The target is the MJ1316 RNA cyclic group end recognition domain-containing protein from Pontiella, possibly just one domain of it. The binder is a nanobody, numbered sequentially along its chain rather than by an antibody scheme.

Target sequence: METIQQLLNRIRWDENFGRGDFTVGIYDRVKDAVEFQPLENLKQENGNHFSFTVCMEGEIVTIPFHRIRAVRKNGETIWQR

Starting nanobody: QVQLVESGGGLVQAGDSLRLSCAASGRTLSDYDMAWFRQAPGKEREFVAAIDSSGSLTYYADSVRGRFTISKDNAKNTVNLRMNSLKSEDTAIYYCAAIDSSSRRFRISERDMDYWGQGTQVTVSS

A model of the two together, with the target as the first chain:
Amino acid sequence: METIQQLLNRIRWDENFGRGDFTVGIYDRVKDAVEFQPLENLKQENGNHFSFTVCMEGEIVTIPFHRIRAVRKNGETIWQR
Amino acid sequence: QVQLVESGGGLVQAGDSLRLSCAASGRTLSDYDMAWFRQAPGKEREFVAAIDSSGSLTYYADSVRGRFTISKDNAKNTVNLRMNSLKSEDTAIYYCAAIDSSSRRFRISERDMDYWGQGTQVTVSS
């Protein structure tokens, strides 16, 4: 199975695989639950392999990549840990 | 402003290897994600390989995976594409491209590339 970084990089560069609606399941420690966000809401700075940002309720939040628990493409889980 | 110049193209036989080089001037490549694209006659330009700004994270199109290797040489300010086991379907003009923007969404397309080289011809005969 691909790592999360390999999968996101594949989505980034592969025009065929990267087509579709992707959502990312992020573990929220406070709620003790995985919550899904559209991939479009996530951003990454060049060279930052440890964390990404997402806008949550009007705030920019930095989240480590290891909090990602699942990725769905068009509603179907294609990656999980 | 970055200017990209490809080199190393030529006429080879199927099964041969070639090494393409993309030299950058104006700015160091250490801050850029880099990619190779190619365009065969009568076809749309297609993605070949990419390497991130750090040089550690790569991706390859399925058609070239296992045969091509992308790498950066920061000392020479170049990005290289080593092409092994060449096939006639690899015949194309190969373009080097770079992305200048540092913070972005995860998905990237050909339209997001900020700089393009002028291309180098690779022709693979049987």
């Amino acid at each position: 199975m691909e790592t999360i970084q390999q999968l996101l990089n594949r989505i980034r560069w592969d025009e065929n695989f990267g087509r579709g609606d992707f959502t990312v399941g992020i573990y929220d420690r406070v709620k003790d639950a995985v919550e899904f966000q559209p991939l479009e809401n996530l951003k990454q700075e060049n060279g930052n392999h440890f964390s990404f940002t997402v806008c949550m309720e009007g705030e920019i939040v930095t989240i480590p990549f290891h909090r990602i628990r699942a990725v769905r493409k068009n509603g179907e889980t294609i990656w999980q840990r | 402003q970055v200017q990209l110049v490809e080199s190393g193209g030529g006429l080879v036989q199927a099964g041969d290897s070639l090494r393409l080089s993309c030299a950058a001037s104006g700015r160091t490549l250490s801050d850029y994600d880099m990619a190779w694209f190619r365009q065969a006659p009568g076809k749309e330009r297609e993605f070949v390989a990419a390497i991130d700004s750090s040089g550690s994270l790569t991706y390859y199109a399925d058609s070239v995976r296992g045969r091509f290797t992308i790498s950066k040489d920061n000392a020479k300010n170049t990005v290289n594409l080593r092409m092994n086991s060449l096939k006639s379907e690899d015949t194309a003009i190969y373009y080097c491209a770079a992305i200048d923007s540092s913070s972005r969404r995860f998905r990237i397309s050909e339209r997001d590339m900020d700089y393009w080289g002028q291309g180098t011809q690779v022709t693979v005969s049987s």

The site includes the target's helical residues L8 to W13, L39 and F65, strand residue F22, and loop residues such as D14, E15, G18, G20 and L42 to N46. Every structure and binding outcome here is a prediction from modeling, not a measurement. Each variant makes substitutions in the nanobody and is compared with the incumbent, the best design so far.

Q: In the starting design, S53 in CDR2 grazes target N46 and G47, and R105 in CDR3 grazes target L42 and K43. Judge the S53T/R105A variant: does predicted binding drop?

A: No, it holds steady, and the starting design stays. T53 rests against N46 and hydrogen-bonds to the G47 backbone, while A105 makes only glancing contact. Both positions seem tolerant.

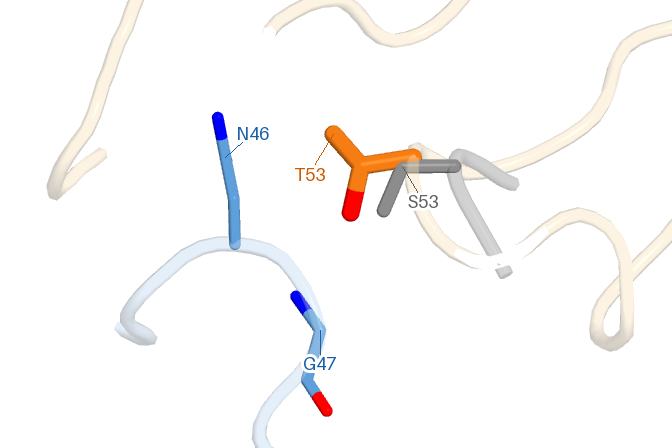
S53T beside target N46 and G47, with the old side chain gray, the new one orange and target residues blue. Dashes in these pictures mark polar contacts in a single prediction; some don't hold up in repeat predictions, and the text doesn't count them.

Q: A50 in CDR2 lies against target W13, and S102 in CDR3 brushes target E45 and N46. For binding, is A50L/S102T an upgrade or a downgrade?

A: A predicted downgrade, with no reliable pose. Leucine may crowd the tryptophan, though S102T could also be responsible.

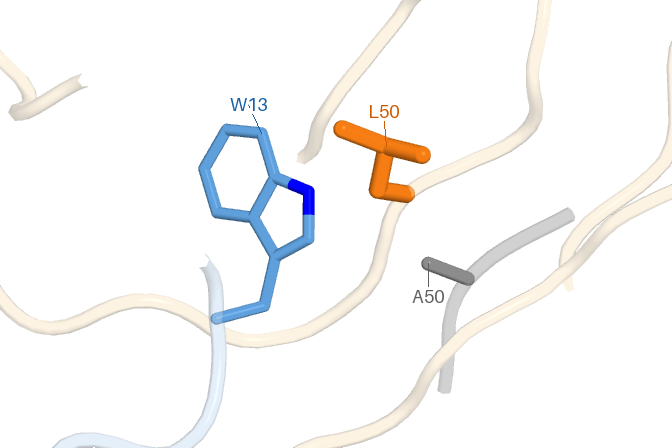
A50L beside target W13.

Q: D33 in CDR1 touches target W13. R107 in CDR3 contacts target F22 and hydrogen-bonds to the backbone of target G18 and G20. Is D33E/R107Q expected to keep, gain or lose binding?

A: Likely to gain a great deal, and it becomes the incumbent. E33 keeps the W13 contact and adds a salt bridge to target R12. Q107 retains its predecessor's contacts and also meets target I11 and L39, while framework F47 picks up target E15. A neutral amide may suit this partly hydrophobic spot better than a charge, but either substitution could contribute.

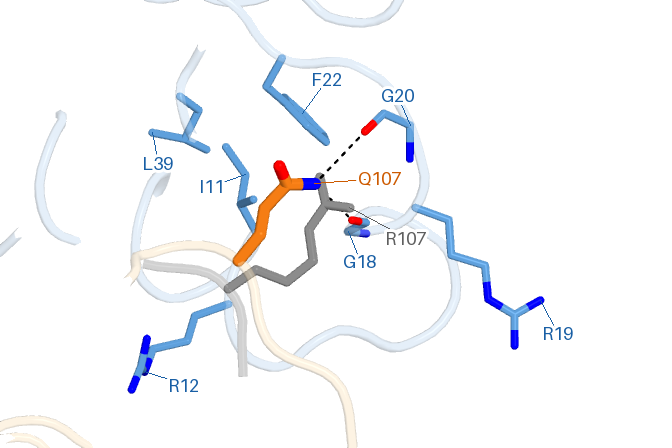
R107Q among target I11, G18, G20, F22 and L39.

Q: E33 now pairs with target R12, and D52 in CDR2 skims target G47 and H49. Would you expect E33K/D52Q to loosen the binder's hold?

A: Yes, the predicted hold loosens sharply, and no convincing pose emerges. Lysine would put a positive charge beside R12, a plausible cause, although D52Q is not tested alone.

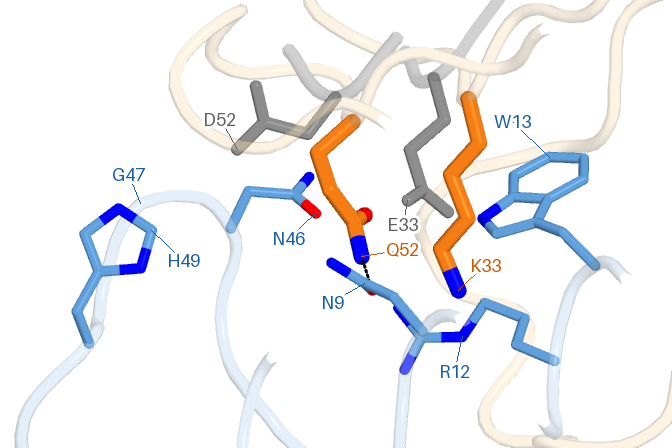
E33K and D52Q near target R12, W13, G47 and H49.

Q: Y59 in CDR2 lies against target R10, W13 and D14, hydrogen-bonding to D14. I108 in CDR3 contacts target R12 and W13. Judge Y59L/I108R: does predicted binding drop?

A: Yes, it drops. L59 touches only target N9 and W13. R108 gains a salt bridge to target E15 and a bond to the R12 backbone but leaves W13, and the binder's F47 lets go of E15. The new charge pair apparently cannot offset the lost packing.

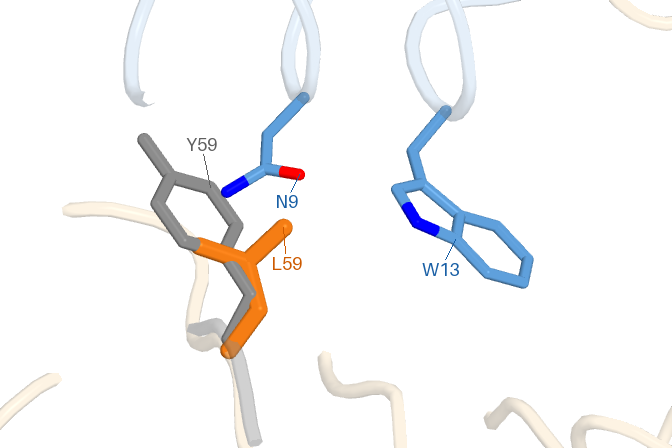
Y59L near target N9 and W13, with the old binder laid onto the new pose.

Q: R105 now bonds through its backbone to target R12, while R111 in CDR3 has no lasting target contact. Is R105T/R111S an upgrade or a downgrade for binding?

A: A predicted upgrade, and the new incumbent. T105 keeps the backbone bond and settles against target E40 and K43; S111 stays off the target. Shedding positive charge near R12 and K43 may help, though the substitutions cannot be separated.

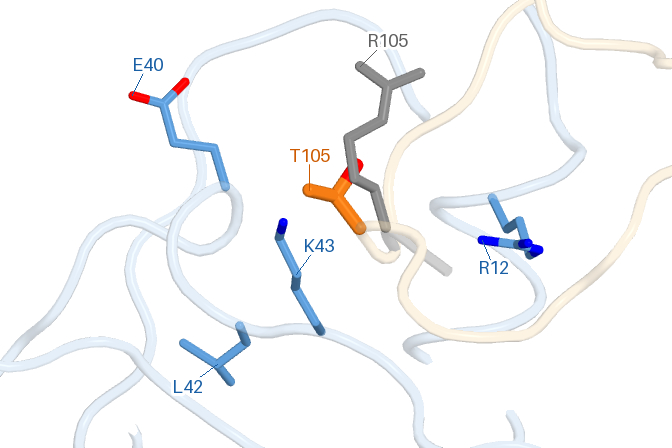
R105T with target R12, E40, L42 and K43.

Q: S101 in CDR3 grazes target R12, Q44 and N46. F106 fills a largely hydrophobic pocket of target L8, L39, L42, K43, Q44, F52 and F65, and its backbone bonds to R12. Should S101M/F106I keep, gain or lose binding?

A: Likely to keep it, so the incumbent stands. I106 retains the backbone bond but reaches only L8, L39 and Q44 in the pocket. M101 leans on R12, which may compensate.

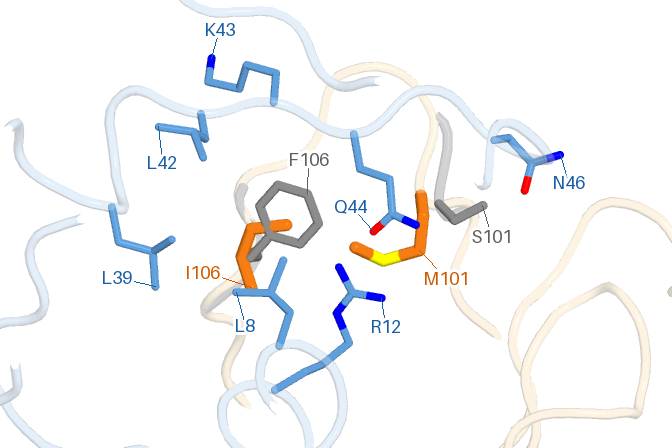
F106I and S101M with target L8, R12, L39 and Q44.

Q: The backbone of T58 in CDR2 bonds to target N9, and Y59 covers target R10, W13 and D14. Would you expect T58N/Y59W to loosen the hold?

A: Yes, the modeled hold is much looser. N58 loses the N9 bond, W59 meets only N9 and W13, and the binder's L57 also leaves N9. The larger ring may displace this stretch of CDR2, or asparagine may unsettle it.

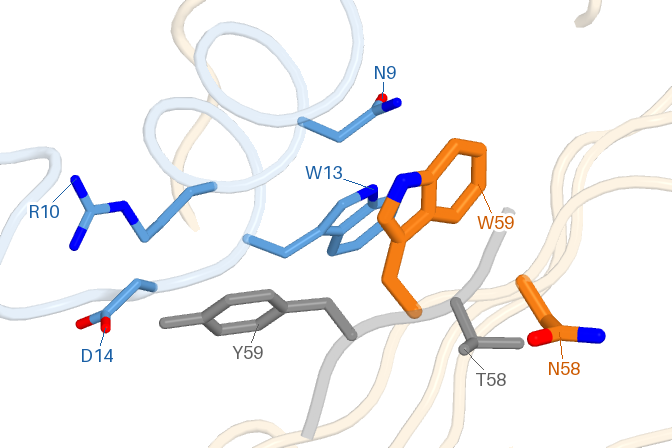
Y59W and T58N near target N9, R10, W13 and D14.

Q: A35 in CDR1 touches target W13, and T58 bonds to target N9. Judge A35L/T58A: does predicted binding drop?

A: Yes, steeply. L35 still touches W13, but A58 has no stable contact, and the binder's L57 and F47 lose target N9 and E15 respectively. Threonine may set the local backbone shape, or leucine may push W13 away.

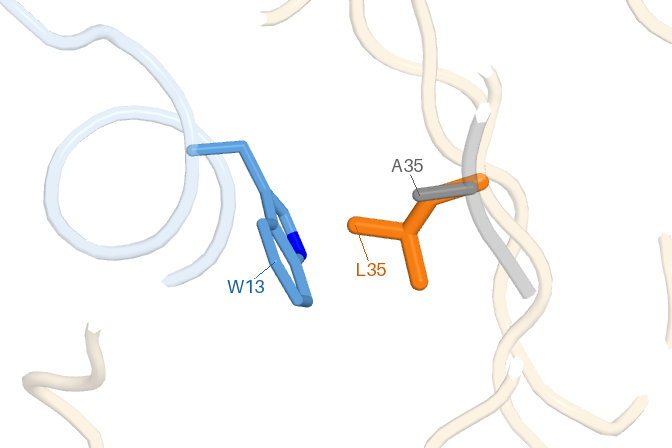
A35L against target W13.

Q: S54 in CDR2 just reaches target H49, and Y59 spans target R10, W13 and D14. For binding, is S54P/Y59D an upgrade or a downgrade?

A: A large predicted downgrade, without a trustworthy pose. Aspartate removes the ring and brings negative charge toward D14, while proline may distort the loop.

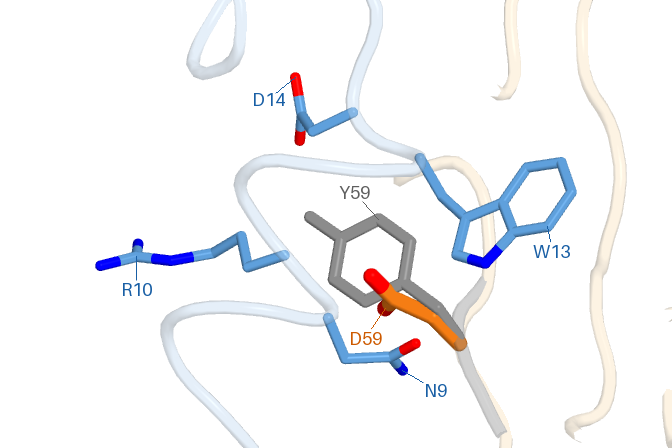
Y59D near target N9, R10, W13 and D14, with the variant laid onto the earlier design's pose.

Q: E33 pairs with target R12 and touches W13, and R104 in CDR3 shares a backbone hydrogen bond with target Q44. Is E33D/R104N expected to keep, gain or lose binding?

A: Likely to lose it. D33 preserves both contacts, and N104 keeps the Q44 bond and meets target K43, but the binder's F106 loses its backbone bond to R12. These modest shifts do not clearly explain the result.

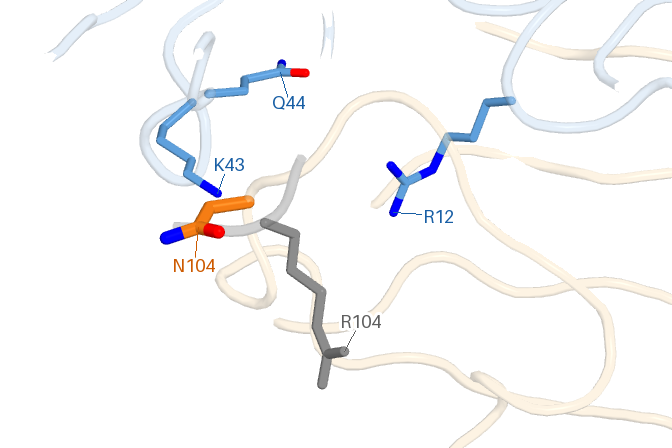
R104N near target R12, K43 and Q44.

Q: E33 bridges to target R12, and S101 lightly touches target R12, Q44 and N46. Would you expect E33D/S101A to loosen the hold?

A: No, it is predicted to tighten it, and this variant becomes the incumbent. D33 keeps the salt bridge though it leaves target W13, and A101 forms a backbone-to-backbone bond with N46. Alanine may help the loop settle there. Since E33D and the loss of the F106 backbone bond occur here too, R104N becomes the likelier cause of the previous decline.

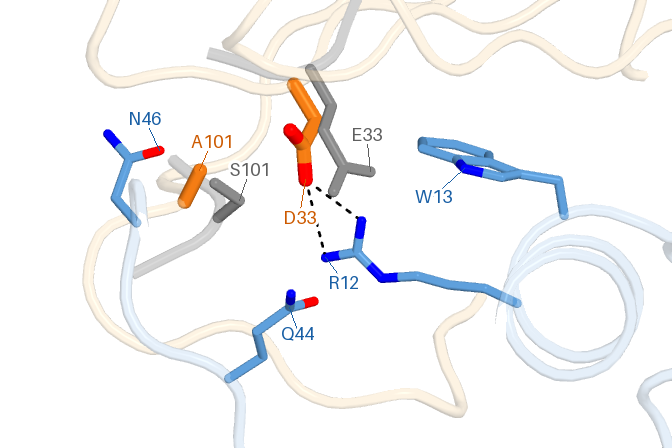
S101A and E33D with target R12, W13, Q44 and N46.

Q: S53 now hydrogen-bonds to target N46, and F106 occupies the pocket between target L8, L39 and F65. Judge S53N/F106L: does predicted binding drop?

A: Yes, heavily, and the pose is uncertain. Leucine may fit the pocket poorly, but size alone cannot explain this, since isoleucine is tolerated alongside S101M. S53N may also matter.

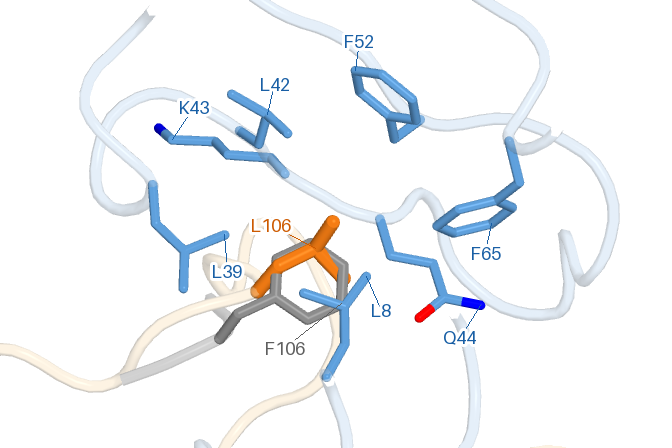
F106L among target L8, L39, L42, F52 and F65.

Q: In CDR1, the S30 backbone bonds to target N46, which D31 also brushes. Is S30L/D31K an upgrade or a downgrade for binding?

A: A severe downgrade in the prediction. L30 loses contact, and although the K31 backbone bonds to N46, the binder's A101 and S102 both lose their backbone bonds to it. The CDR1 changes seem to disturb how CDR3 meets this target loop.

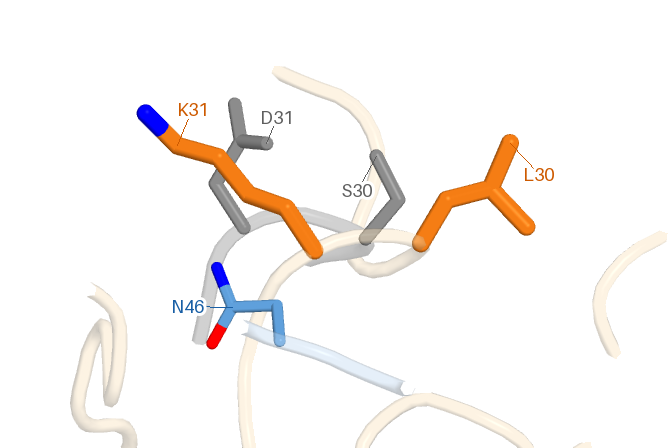
D31K and S30L beside target N46.

Q: S30 bonds to target N46, and F106 sits against target L8, L39, L42 and F65. Should S30F/F106L keep, gain or lose binding?

A: Likely to lose much of it, with no dependable pose. F106L again accompanies a large decline, but so does a bulky residue at position 30, so both remain suspects.

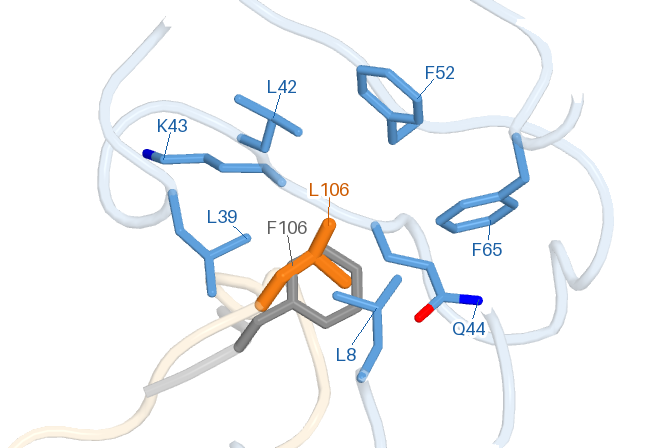
F106L in the pocket of target L8, L39, L42 and F65.

Q: A50 rests on target W13, and I99 in CDR3 skims target R12 and W13. Would you expect A50D/I99V to loosen the hold?

A: Yes, greatly in the prediction, which finds no credible pose. Burying a carboxylate against tryptophan is probably costly. Together with the A50L variant, this suggests that position 50 prefers to be small and nonpolar.

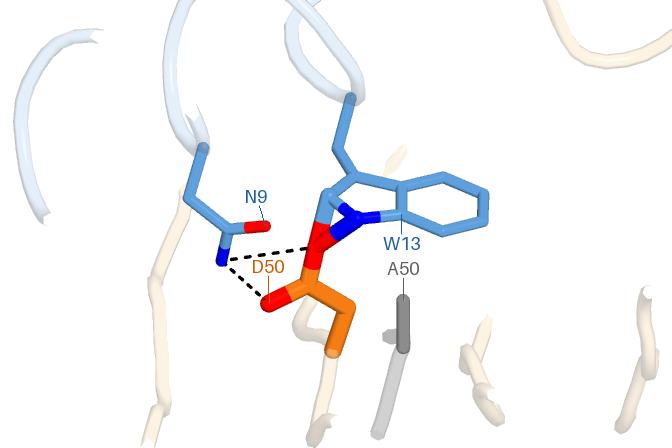
A50D near target N9 and W13.

Q: Y59 contacts target R10, W13 and D14, while I99 lies at the fringe of R12 and W13. Judge Y59L/I99V: does predicted binding drop?

A: Yes, by a wide margin. V99 touches W13 and L59 reaches target N9, R10 and W13, but the D14 contact disappears, along with the binder's T58 bond to N9 and F47 contacts with target E15. Leucine may be a poor stand-in for the flat ring, though I99V could share the blame.

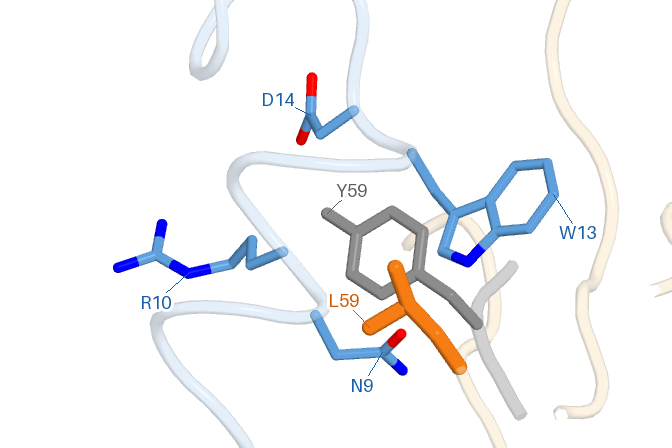
Y59L with target N9, R10, W13 and D14.

Q: Y59 hydrogen-bonds to target D14, and S102 shares a backbone bond with target N46. For binding, is Y59F/S102A an upgrade or a downgrade?

A: Neither; it is a predicted sideways move, and the incumbent stays. F59 still covers target R10, W13 and D14 without the hydrogen bond, and A102 keeps its backbone bond. The ring's shape appears to matter more than its hydroxyl.

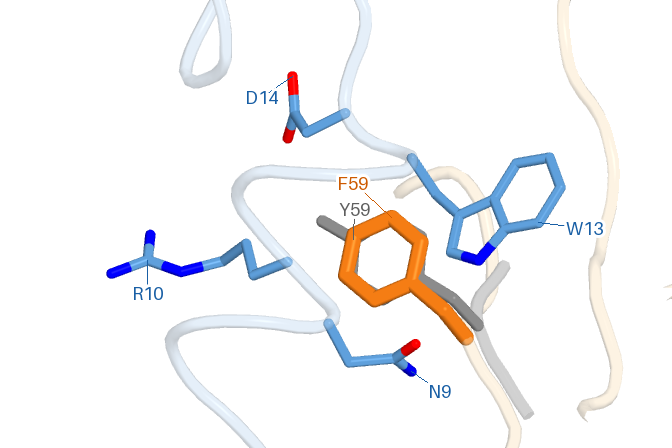
Y59F against target R10, W13 and D14.

Q: D33 forms the salt bridge to target R12, and F106 fills the pocket lined by target L8, L39 and F65. Is D33N/F106V expected to keep, gain or lose binding?

A: Likely to lose a great deal, and no pose is convincing. Asparagine removes the charge that pairs with R12, and valine probably underfills the pocket; either could suffice.

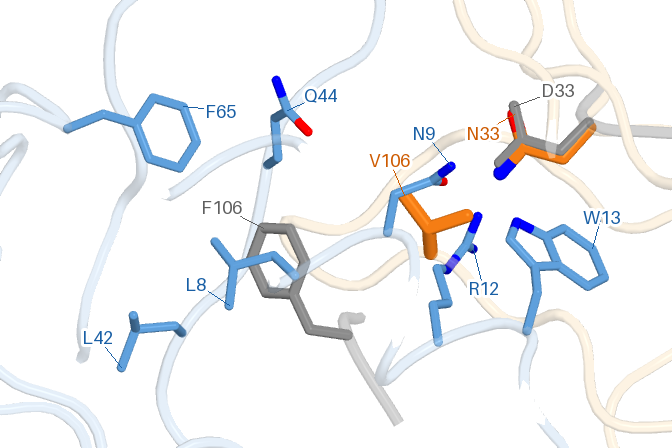
F106V and D33N near target L8, R12, W13 and F65, with the variant laid onto the earlier design's pose.

The best design overall is the E33D/S101A variant. It carries S101A/R105T/R107Q/R111S relative to the start, with position 33 back at aspartate. Its modeled interface is confident, and its predicted binding is far better than the starting design's.

Final nanobody: QVQLVESGGGLVQAGDSLRLSCAASGRTLSDYDMAWFRQAPGKEREFVAAIDSSGSLTYYADSVRGRFTISKDNAKNTVNLRMNSLKSEDTAIYYCAAIDASSRTFQISESDMDYWGQGTQVTVSS

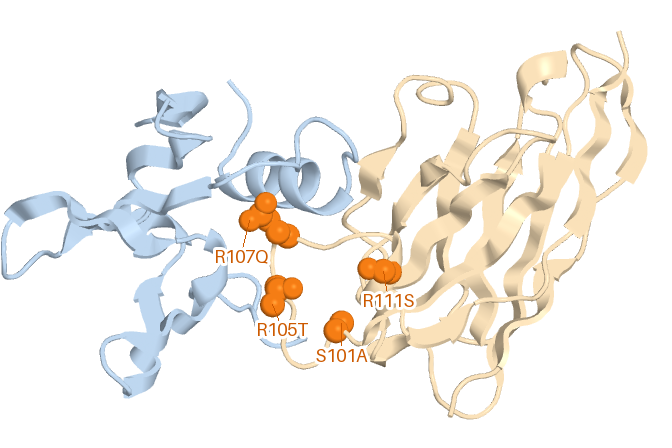
The final complex, with the target pale blue, the binder pale orange and side chains that differ from the start as orange spheres.

The predictions favor a binder that surrounds target W13 with small A35 and A50 and hydrophobic F47, I108 and M113. They favor tyrosine or phenylalanine at binder position 59 over target R10, W13 and D14, with T58 beside it, and an acid at position 33 facing target R12. In CDR3, phenylalanine at 106 suits the pocket of target L8, L39 and F65, although isoleucine passes in one pairing, and glutamine at 107 suits the backbone of target G18 and G20. Small residues at binder positions 30, 101 and 102 accompany backbone bonds to target N46, while R104 holds target Q44 and T105 lies against target K43.

Because substitutions come in pairs, the cautions are inferences. The predictions argue against bulk at binder positions 30, 35 and 50, charge at 50, loss of the acid at 33, leucine or valine at 106, and leucine, tryptophan or aspartate at 59.